Designing a nanobody against a Halomonas PqqD family protein

Target, a PqqD family protein from Halomonas: MMINSGSIVRRNPVIIAAGVDEEIVMMSSDCGQYFGLSSVAAHIWRLMEEPVRIDTLVELLCEHYDIDPASCEADTLDFAKKMLDAGLFEEINY

Starting nanobody, numbered sequentially along the chain: EVQLVESGGGLVQAGGSLRLSCVASGISISRGELAWYRQPPGNERDWVATIYRGLSTYADSVKGRFTVSRDNAKNTLYLQMNSLEPEDTATYYCWDEDAGIWGQGTLVTVSS

The predicted pose of the binder on its target:
């Protein structure tokens, strides 16, 4: 999976998710795999009701968490790659 | 010196709960990919759960019953095990993917 800050990602529609307090419990409706999101990961998921460009996501997170922009971008890209690999996100190619 | 030390194992009746700990020293676990594996007696080591940042994933055999978490302040990885069954009997190992190291394991025995 090759993505960059210009990539657009969305929640994979096959994922069934439910909020529990500040966490999210998730299952893939097609394979039944089980996931959990907590902390910043849960926040990112909630920001993605609509497709989002990675750089827009980075701006929102950096503003909210007041962290170094370069670190925020690297962390967000790495996290997005993990979510794509796990099948929780999917990339949109226009 | 880099090491992972598991603890919290023991004997428990079926339906019971245990919480395992894995304390890391010589490395920080806050950004890494950490996992729990288990090795039933006479069998190969099986994956149980992985946590990367705030994303956790689970083997089918433990979903809904086990929860992985970490406490960055204590540099500790946890495995909360609920509704234990005899087939959960195994030595449980902590694994740090980035460092490529295992802990020494902690034995969990679930009696019927």
């Amino acid at each position: 999976m090759m993505i960059n800050s210009g990539s657009i990602v969305r929640r994979n529609p096959v994922i069934i998710a439910a909020g529990v307090d500040e966490e999210i419990v998730m299952m893939s409706s097609d394979c039944g795999q089980y996931f959990g999101l907590s902390s910043v990961a849960a926040h990112i998921w909630r920001l993605m009701e609509e497709p989002v460009r990675i750089d827009t996501l980075v701006e929102l997170l950096c503003e909210h968490y007041d962290i170094d922009p370069a670190s925020c971008e690297a962390d967000t890209l790495d996290f997005a790659k993990k979510m794509l690999d796990a099948g929780l996100f999917e990339e949109i190619n226009y | 010196e880099v090491q992972l030390v598991e603890s919290g194992g023991g004997l428990v009746q079926a339906g019971g709960s245990l919480r395992l700990s894995c304390v890391a020293s010589g490395i920080s676990i806050s950004r890494g990919e950490l996992a729990w594996y288990r090795q039933p007696p006479g069998n190969e080591r099986d994956w149980v759960a992985t946590i990367y940042r705030g994303l956790s994933t689970y083997a089918d055999s433990v979903k809904g019953r086990f929860t992985v978490s970490r406490d960055n302040a204590k540099n500790t990885l946890y495995l909360q095990m609920n509704s234990l069954e005899p087939e959960d009997t195994a030595t449980y190992y902590c694994w740090d993917e980035d460092a490529g190291i295992w802990g020494q394991g902690t034995l969990v025995t679930v009696s019927s």

Every structure here, and every gain, loss or lack of change, was estimated by computation rather than measured.

1. The first design swapped two residues in the nanobody's CDR2 loop, Tyr52Ser and Gly54Ala, and came out behind the starting sequence in the prediction. The swaps removed an aromatic ring and added a methyl group at a flexible point in the backbone. Neither sequence could be placed reliably on the target, so contacts offered no explanation. The start remained the parent sequence.

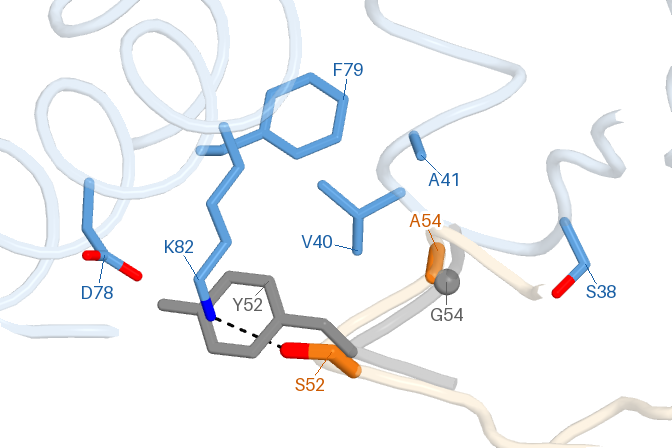
Tyr52Ser and Gly54Ala near target Ser38, Phe79 and Lys82, with old side chains in gray, new ones in orange and target residues in blue. Here and below, any dashes link polar atoms that lie close in one sampled model; the text goes by what most predictions agree on, which may be fewer bonds.

2. Arg53Gly and Thr57Asp, also in CDR2, were predicted to diminish binding. Together they made the loop more negative and more flexible, but the binding geometry stayed uncertain, and the loss could not be traced to either swap.

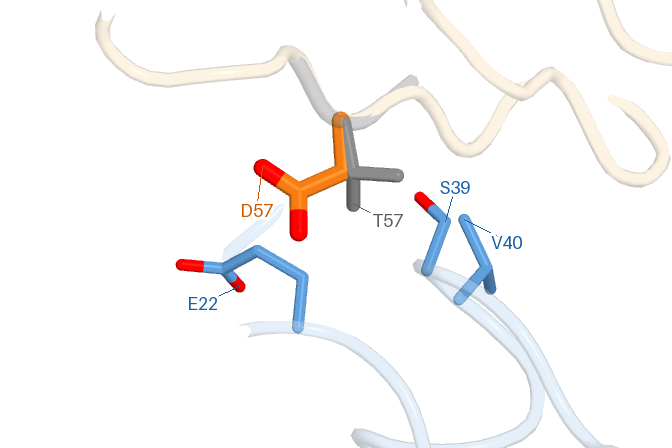
Thr57Asp with target Glu22, Ser39 and Val40, the old binder overlaid on the new pose.

3. Pairing Arg53Tyr with Thr57Asp also left the design behind in the prediction. Aspartate at binder position 57 had now lost beside both a tiny and a large residue at 53. That cast suspicion on the aspartate, although both designs also gave up the arginine and neither had a dependable pose.

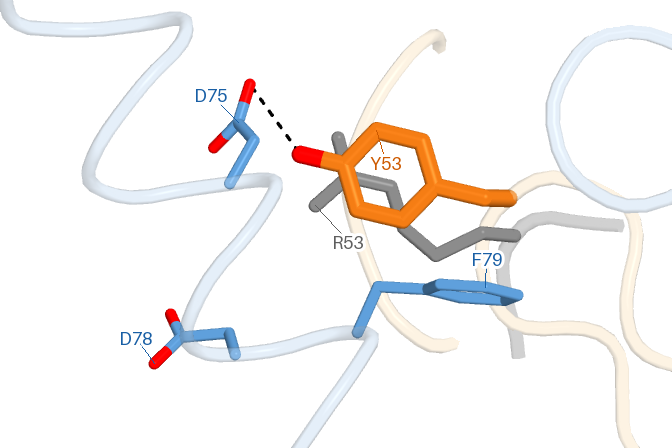
Arg53Tyr with target Asp75, Asp78 and Phe79.

4. This design combined Arg31Tyr in CDR1 with Tyr52His and Leu55Ala in CDR2, and it was predicted to diminish binding. It shed a positive charge in one loop and nonpolar bulk in the other. Again, no trustworthy interface emerged to show which change mattered.

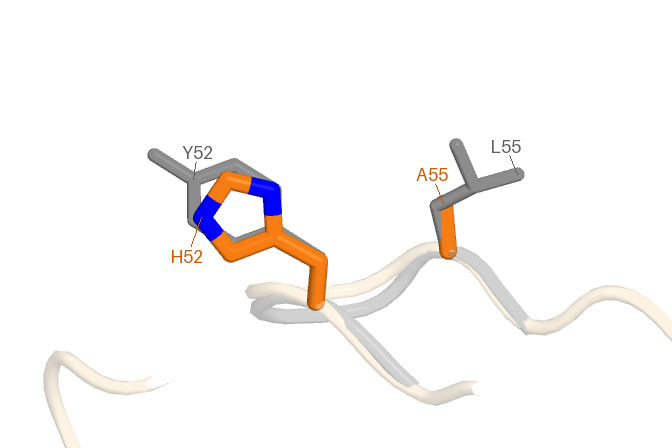
Tyr52His and Leu55Ala, the old binder overlaid on the new pose, with no target residue near enough to draw.

5. With Arg53Glu, Ser56Asp and Thr57Ile, the nanobody came out behind in the prediction. CDR2 became markedly more acidic, which might suit this acidic target poorly, but there were no reliable contacts to test that idea. The parent sequence was still the unmodified start.

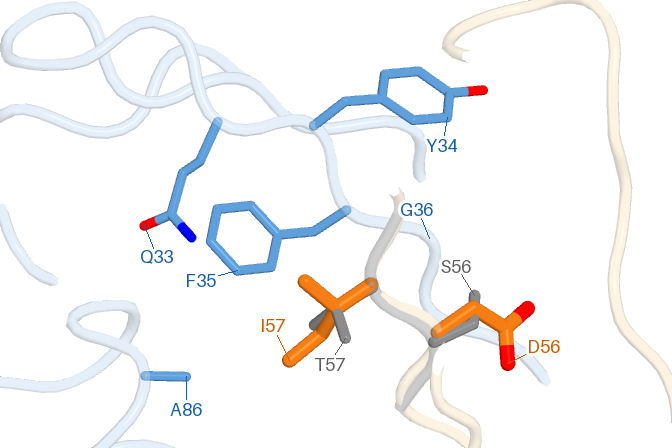
Ser56Asp and Thr57Ile with target Gln33, Tyr34, Phe35 and Gly36.

6. The CDR2 swaps Ser56Tyr and Tyr58His were predicted to boost binding, and for the first time the nanobody took a well-defined position on the target. Binder Tyr56 lay against target Glu23, Gly36 and Leu37, hydrogen-bonded to Glu23, and formed a backbone-to-backbone hydrogen bond with Gly36. Binder His58 only grazed target Tyr34.

Tyrosine plausibly suited this site because a flat ring can cover the exposed backbone at a strand glycine while its hydroxyl remains available to a carboxylate. The contacts pointed to Tyr56 as the larger contributor, though neither swap was tested alone. This design became the parent sequence.

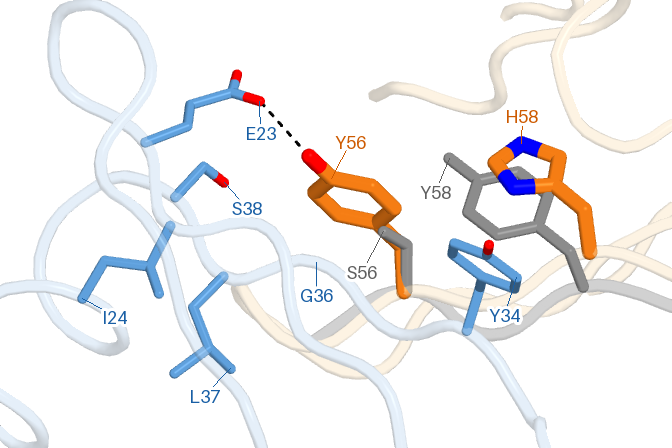
Ser56Tyr and Tyr58His with target Glu23, Tyr34, Gly36 and Leu37.

7. Arg31Lys in CDR1 and Thr57Trp in CDR2 put the next design far ahead in the prediction. Binder Arg31 had formed salt bridges with Asp75 and Asp78 on a target helix, and lysine kept only the one with Asp75. Binder Thr57 had rested on target Phe35 and hydrogen-bonded to the backbone of Tyr34. Tryptophan gave up that bond but packed against both Phe35 and Lys82. Binder Leu55 also gained a contact with target Leu88.

The broad indole ring spanned the target's strand and helix, and the added nonpolar packing may have outweighed the lost polar contacts. The two swaps shared the credit, and both were carried into the new parent sequence.

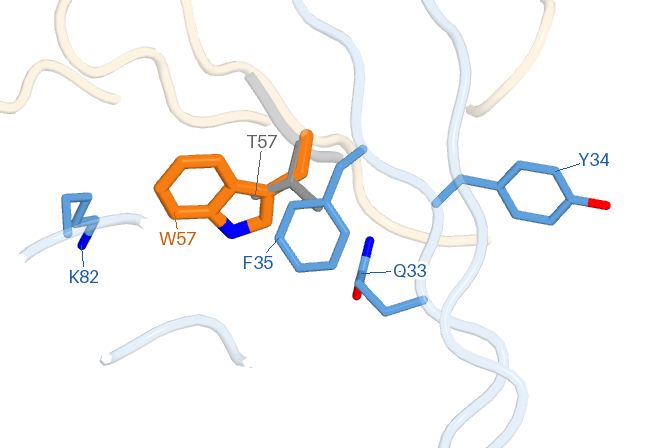
Thr57Trp with target Gln33, Tyr34, Phe35 and Lys82.

8. Tyr52Leu with His58Thr was predicted to diminish binding sharply, and the pose became uncertain. In the parent sequence, binder Tyr52 packed against target Lys82, while binder His58 made a backbone hydrogen bond with target Gln33. An aromatic face can lie along a lysine's hydrocarbon stem, which branched leucine may have covered less well. Threonine could also have disturbed the backbone at 58. The parent sequence was kept.

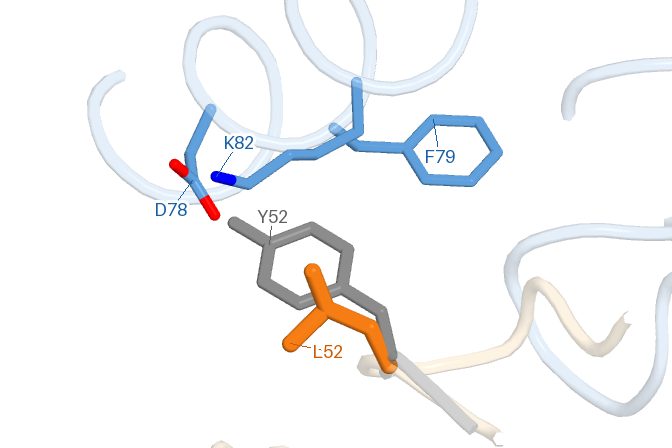
Tyr52Leu with target Asp78, Phe79 and Lys82.

9. The design carrying Arg53Gln and Leu55Asn fell far behind in the prediction and had no settled placement. Binder Arg53 had packed on target Asp75 and Phe79 and formed salt bridges with Asp75 and Asp78. Binder Leu55 had nestled among target Phe35, Leu37, Lys82, Met83 and Leu88. Glutamine removed the charge pairing, while asparagine offered a polar amide to a largely oily patch with few partners for its hydrogen bonds. Either could have been costly.

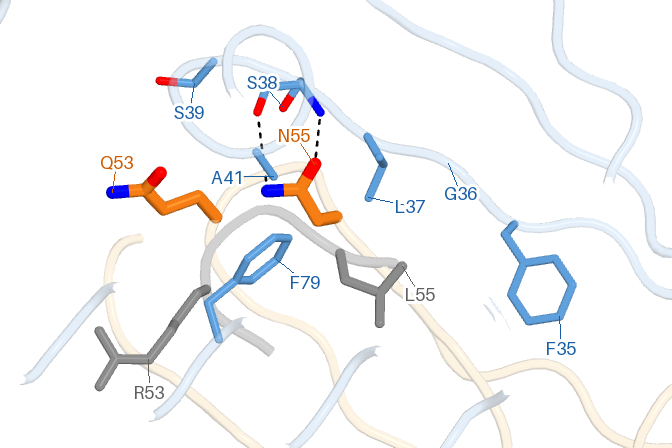
Arg53Gln and Leu55Asn with target Phe35, Leu37, Ser38 and Phe79.

10. A large drop in predicted binding followed Glu33Ile, Arg53Glu and Leu55Met, and no reliable pose remained. In CDR1, binder Glu33 had formed a salt bridge with target Lys82, which isoleucine could not replace. Glutamate at binder position 53 put a negative charge where arginine had met two target aspartates, probably causing repulsion. Methionine kept position 55 nonpolar, and its own effect could not be separated from those charge changes.

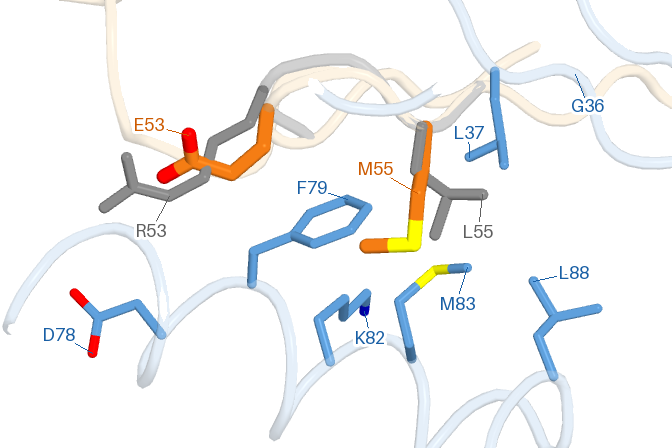
Arg53Glu and Leu55Met with target Leu37, Asp78, Phe79 and Met83, the variant overlaid on the earlier pose.

11. Tyr52Leu returned alongside Tyr56Glu, and the design came out far behind in the prediction, with its position on the target unresolved. It lacked both the ring that had met target Lys82 and the ring that had covered target Gly36 and Leu37. In the parent's geometry, glutamate at binder position 56 would also have approached target Glu23, plausibly turning a hydrogen bond into a repulsion between like charges.

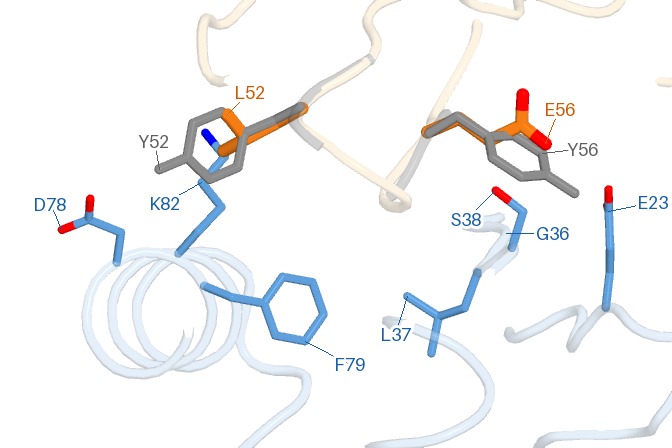
Tyr52Leu and Tyr56Glu with target Glu23, Gly36, Leu37 and Lys82, the variant overlaid on the earlier pose.

12. Glu33Leu and Gly54Leu were predicted to diminish binding greatly. The first swap again removed the acidic partner of target Lys82. The second affected binder Gly54, whose backbone had hydrogen-bonded to that of target Ser38. A bulky nonpolar side chain may have fitted poorly beside this polar target loop, but the variant's pose was too uncertain to confirm it.

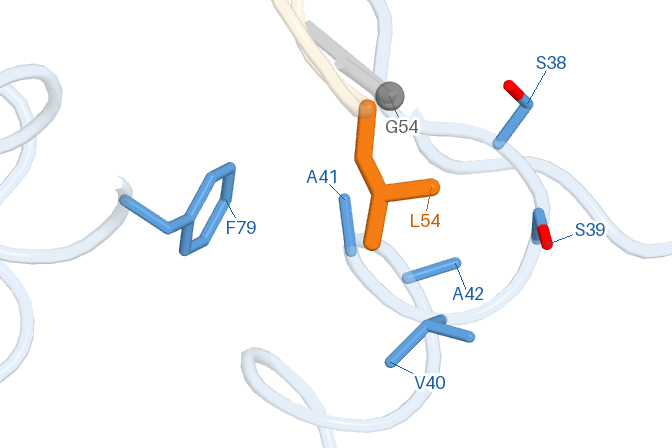
Gly54Leu with target Ser38, Ser39, Val40 and Ala41, the variant overlaid on the earlier pose.

13. Arg53Leu together with Gly54Arg landed far behind the parent sequence in the prediction, without a credible pose. Leucine at binder position 53 could not reproduce the salt bridges with target Asp75 and Asp78, and moving the arginine one position along did not compensate. Its long, positive side chain may have been a poor match for the backbone around target Ser38.

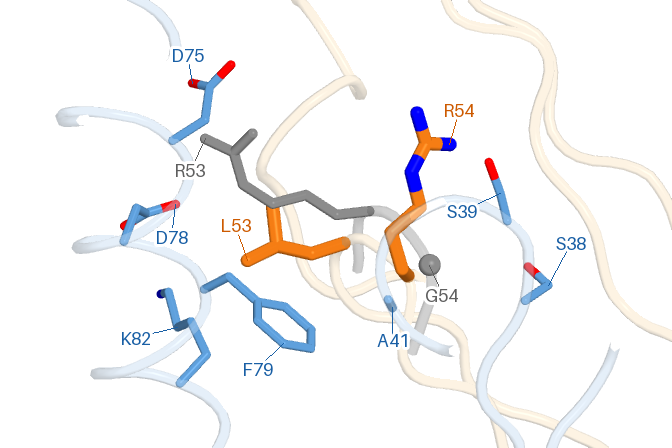
Arg53Leu and Gly54Arg with target Ser38, Asp75, Asp78 and Phe79.

14. The swaps Glu33Tyr, Tyr52Pro and Leu55Ile were predicted to diminish binding steeply, and the model no longer settled on an interface. All three replaced binder residues that had touched target Lys82. Tyrosine lacked the charge for a salt bridge, proline traded an aromatic face for a constrained backbone, and isoleucine branched earlier than leucine, perhaps spoiling the fit against target Phe35, Leu37 and Met83. No single cause could be isolated.

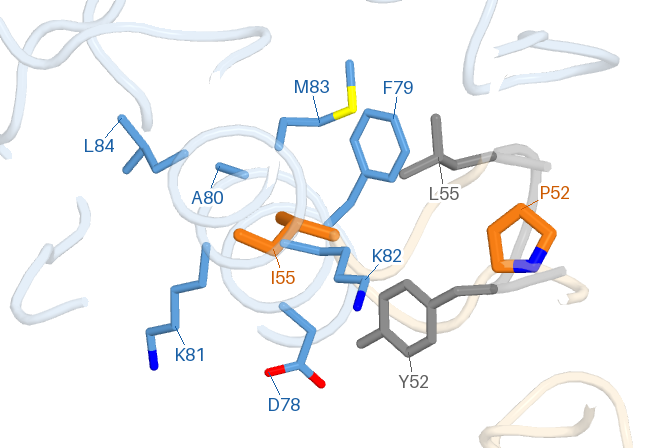
Tyr52Pro and Leu55Ile with target Phe79, Lys82 and Met83, the variant overlaid on the earlier pose.

15. With Arg53His and Tyr56Arg, the design came out far behind in the prediction and could not be docked with confidence. Histidine, shorter and mostly uncharged, was unlikely to preserve the salt bridges with target Asp75 and Asp78. Arginine at binder position 56 could in principle have paired with target Glu23, yet both charges had now appeared there in losing designs. This suggested that the ring's packing over target Gly36 and Leu37 mattered more than charge. The parent sequence remained design 7.

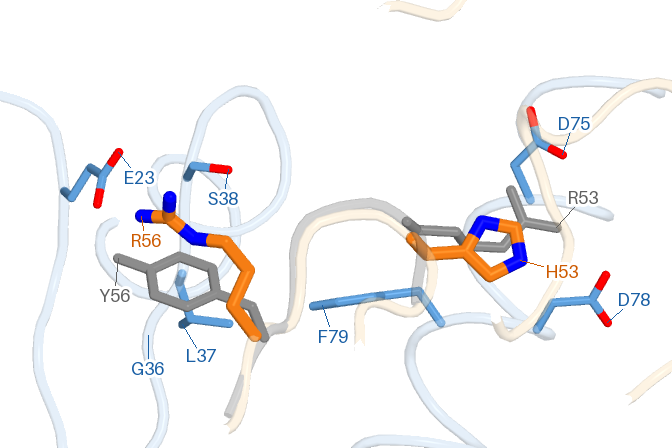
Arg53His and Tyr56Arg with target Glu23, Gly36, Asp75 and Asp78, the variant overlaid on the earlier pose.

16. Three adjacent CDR2 swaps, Tyr52Phe, Arg53Phe and Gly54Asp, were predicted to boost binding. Binder Phe52 kept tyrosine's contact with target Lys82 and added one with Asp78. Binder Phe53 lost arginine's salt bridges but packed on target Asp75, Asp78 and Phe79. Binder Asp54 retained the backbone hydrogen bond with target Ser38, packed against Ser38 and Ala41, and hydrogen-bonded to the backbone of Val40. Elsewhere, binder Lys31 added packing to its salt bridge with target Asp75, while binder Leu55 lost touch with target Leu88.

Target Val40 begins a helix, where exposed backbone NH groups favor a short hydrogen-bond acceptor. That could explain why aspartate appeared in an improved design when alanine, leucine and arginine had not. The salt bridges from binder position 53 were evidently dispensable in this combination, perhaps because two phenyl rings covered the helix face well. The swaps were not tested separately, and all three were kept.

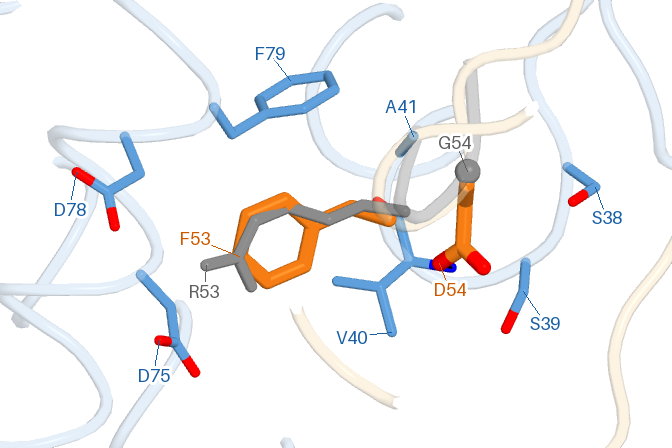
Arg53Phe and Gly54Asp with target Ser38, Val40, Ala41, Asp75, Asp78 and Phe79.

Design 16 was the best overall, far ahead of the start in the prediction and with a confidently modelled interface. It carried Arg31Lys, Tyr52Phe, Arg53Phe, Gly54Asp, Ser56Tyr, Thr57Trp and Tyr58His.

Final sequence: EVQLVESGGGLVQAGGSLRLSCVASGISISKGELAWYRQPPGNERDWVATIFFDLYWHADSVKGRFTVSRDNAKNTLYLQMNSLEPEDTATYYCWDEDAGIWGQGTLVTVSS

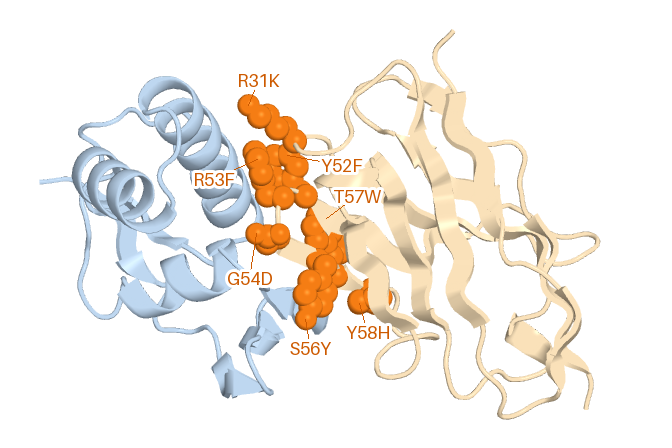
The whole final complex, with the target in pale blue, the binder in pale orange and side chains that differ from the start as orange spheres.

For this target, the predictions favored an interface carried by binder positions 52 to 58. They favored phenylalanines at 52 and 53 against the target helix bearing Asp75, Asp78, Phe79 and Lys82, and aspartate at 54 beside the backbone of target Ser38 and Val40. Leucine at 55 suited the nonpolar patch of target Phe35, Leu37 and Met83. Tyrosine at 56 covered target Gly36 and bonded to Glu23, while tryptophan at 57 bridged target Phe35 and Lys82. Around this core, binder Lys31 and Glu33 supplied opposite charges for target Asp75 and Lys82. Binder His58 made a backbone hydrogen bond with target Gln33, and the nanobody's framework Lys63 rested on target Tyr34.

The predictions disfavored removing the acid at binder position 33, the six-membered ring at 52 or the leucine at 55. They also went against designs with an acid at 53 or 57, a nonpolar or long basic side chain at 54, or either charge at 56. Because every design changed several residues, these preferences were better supported in combination than one position at a time.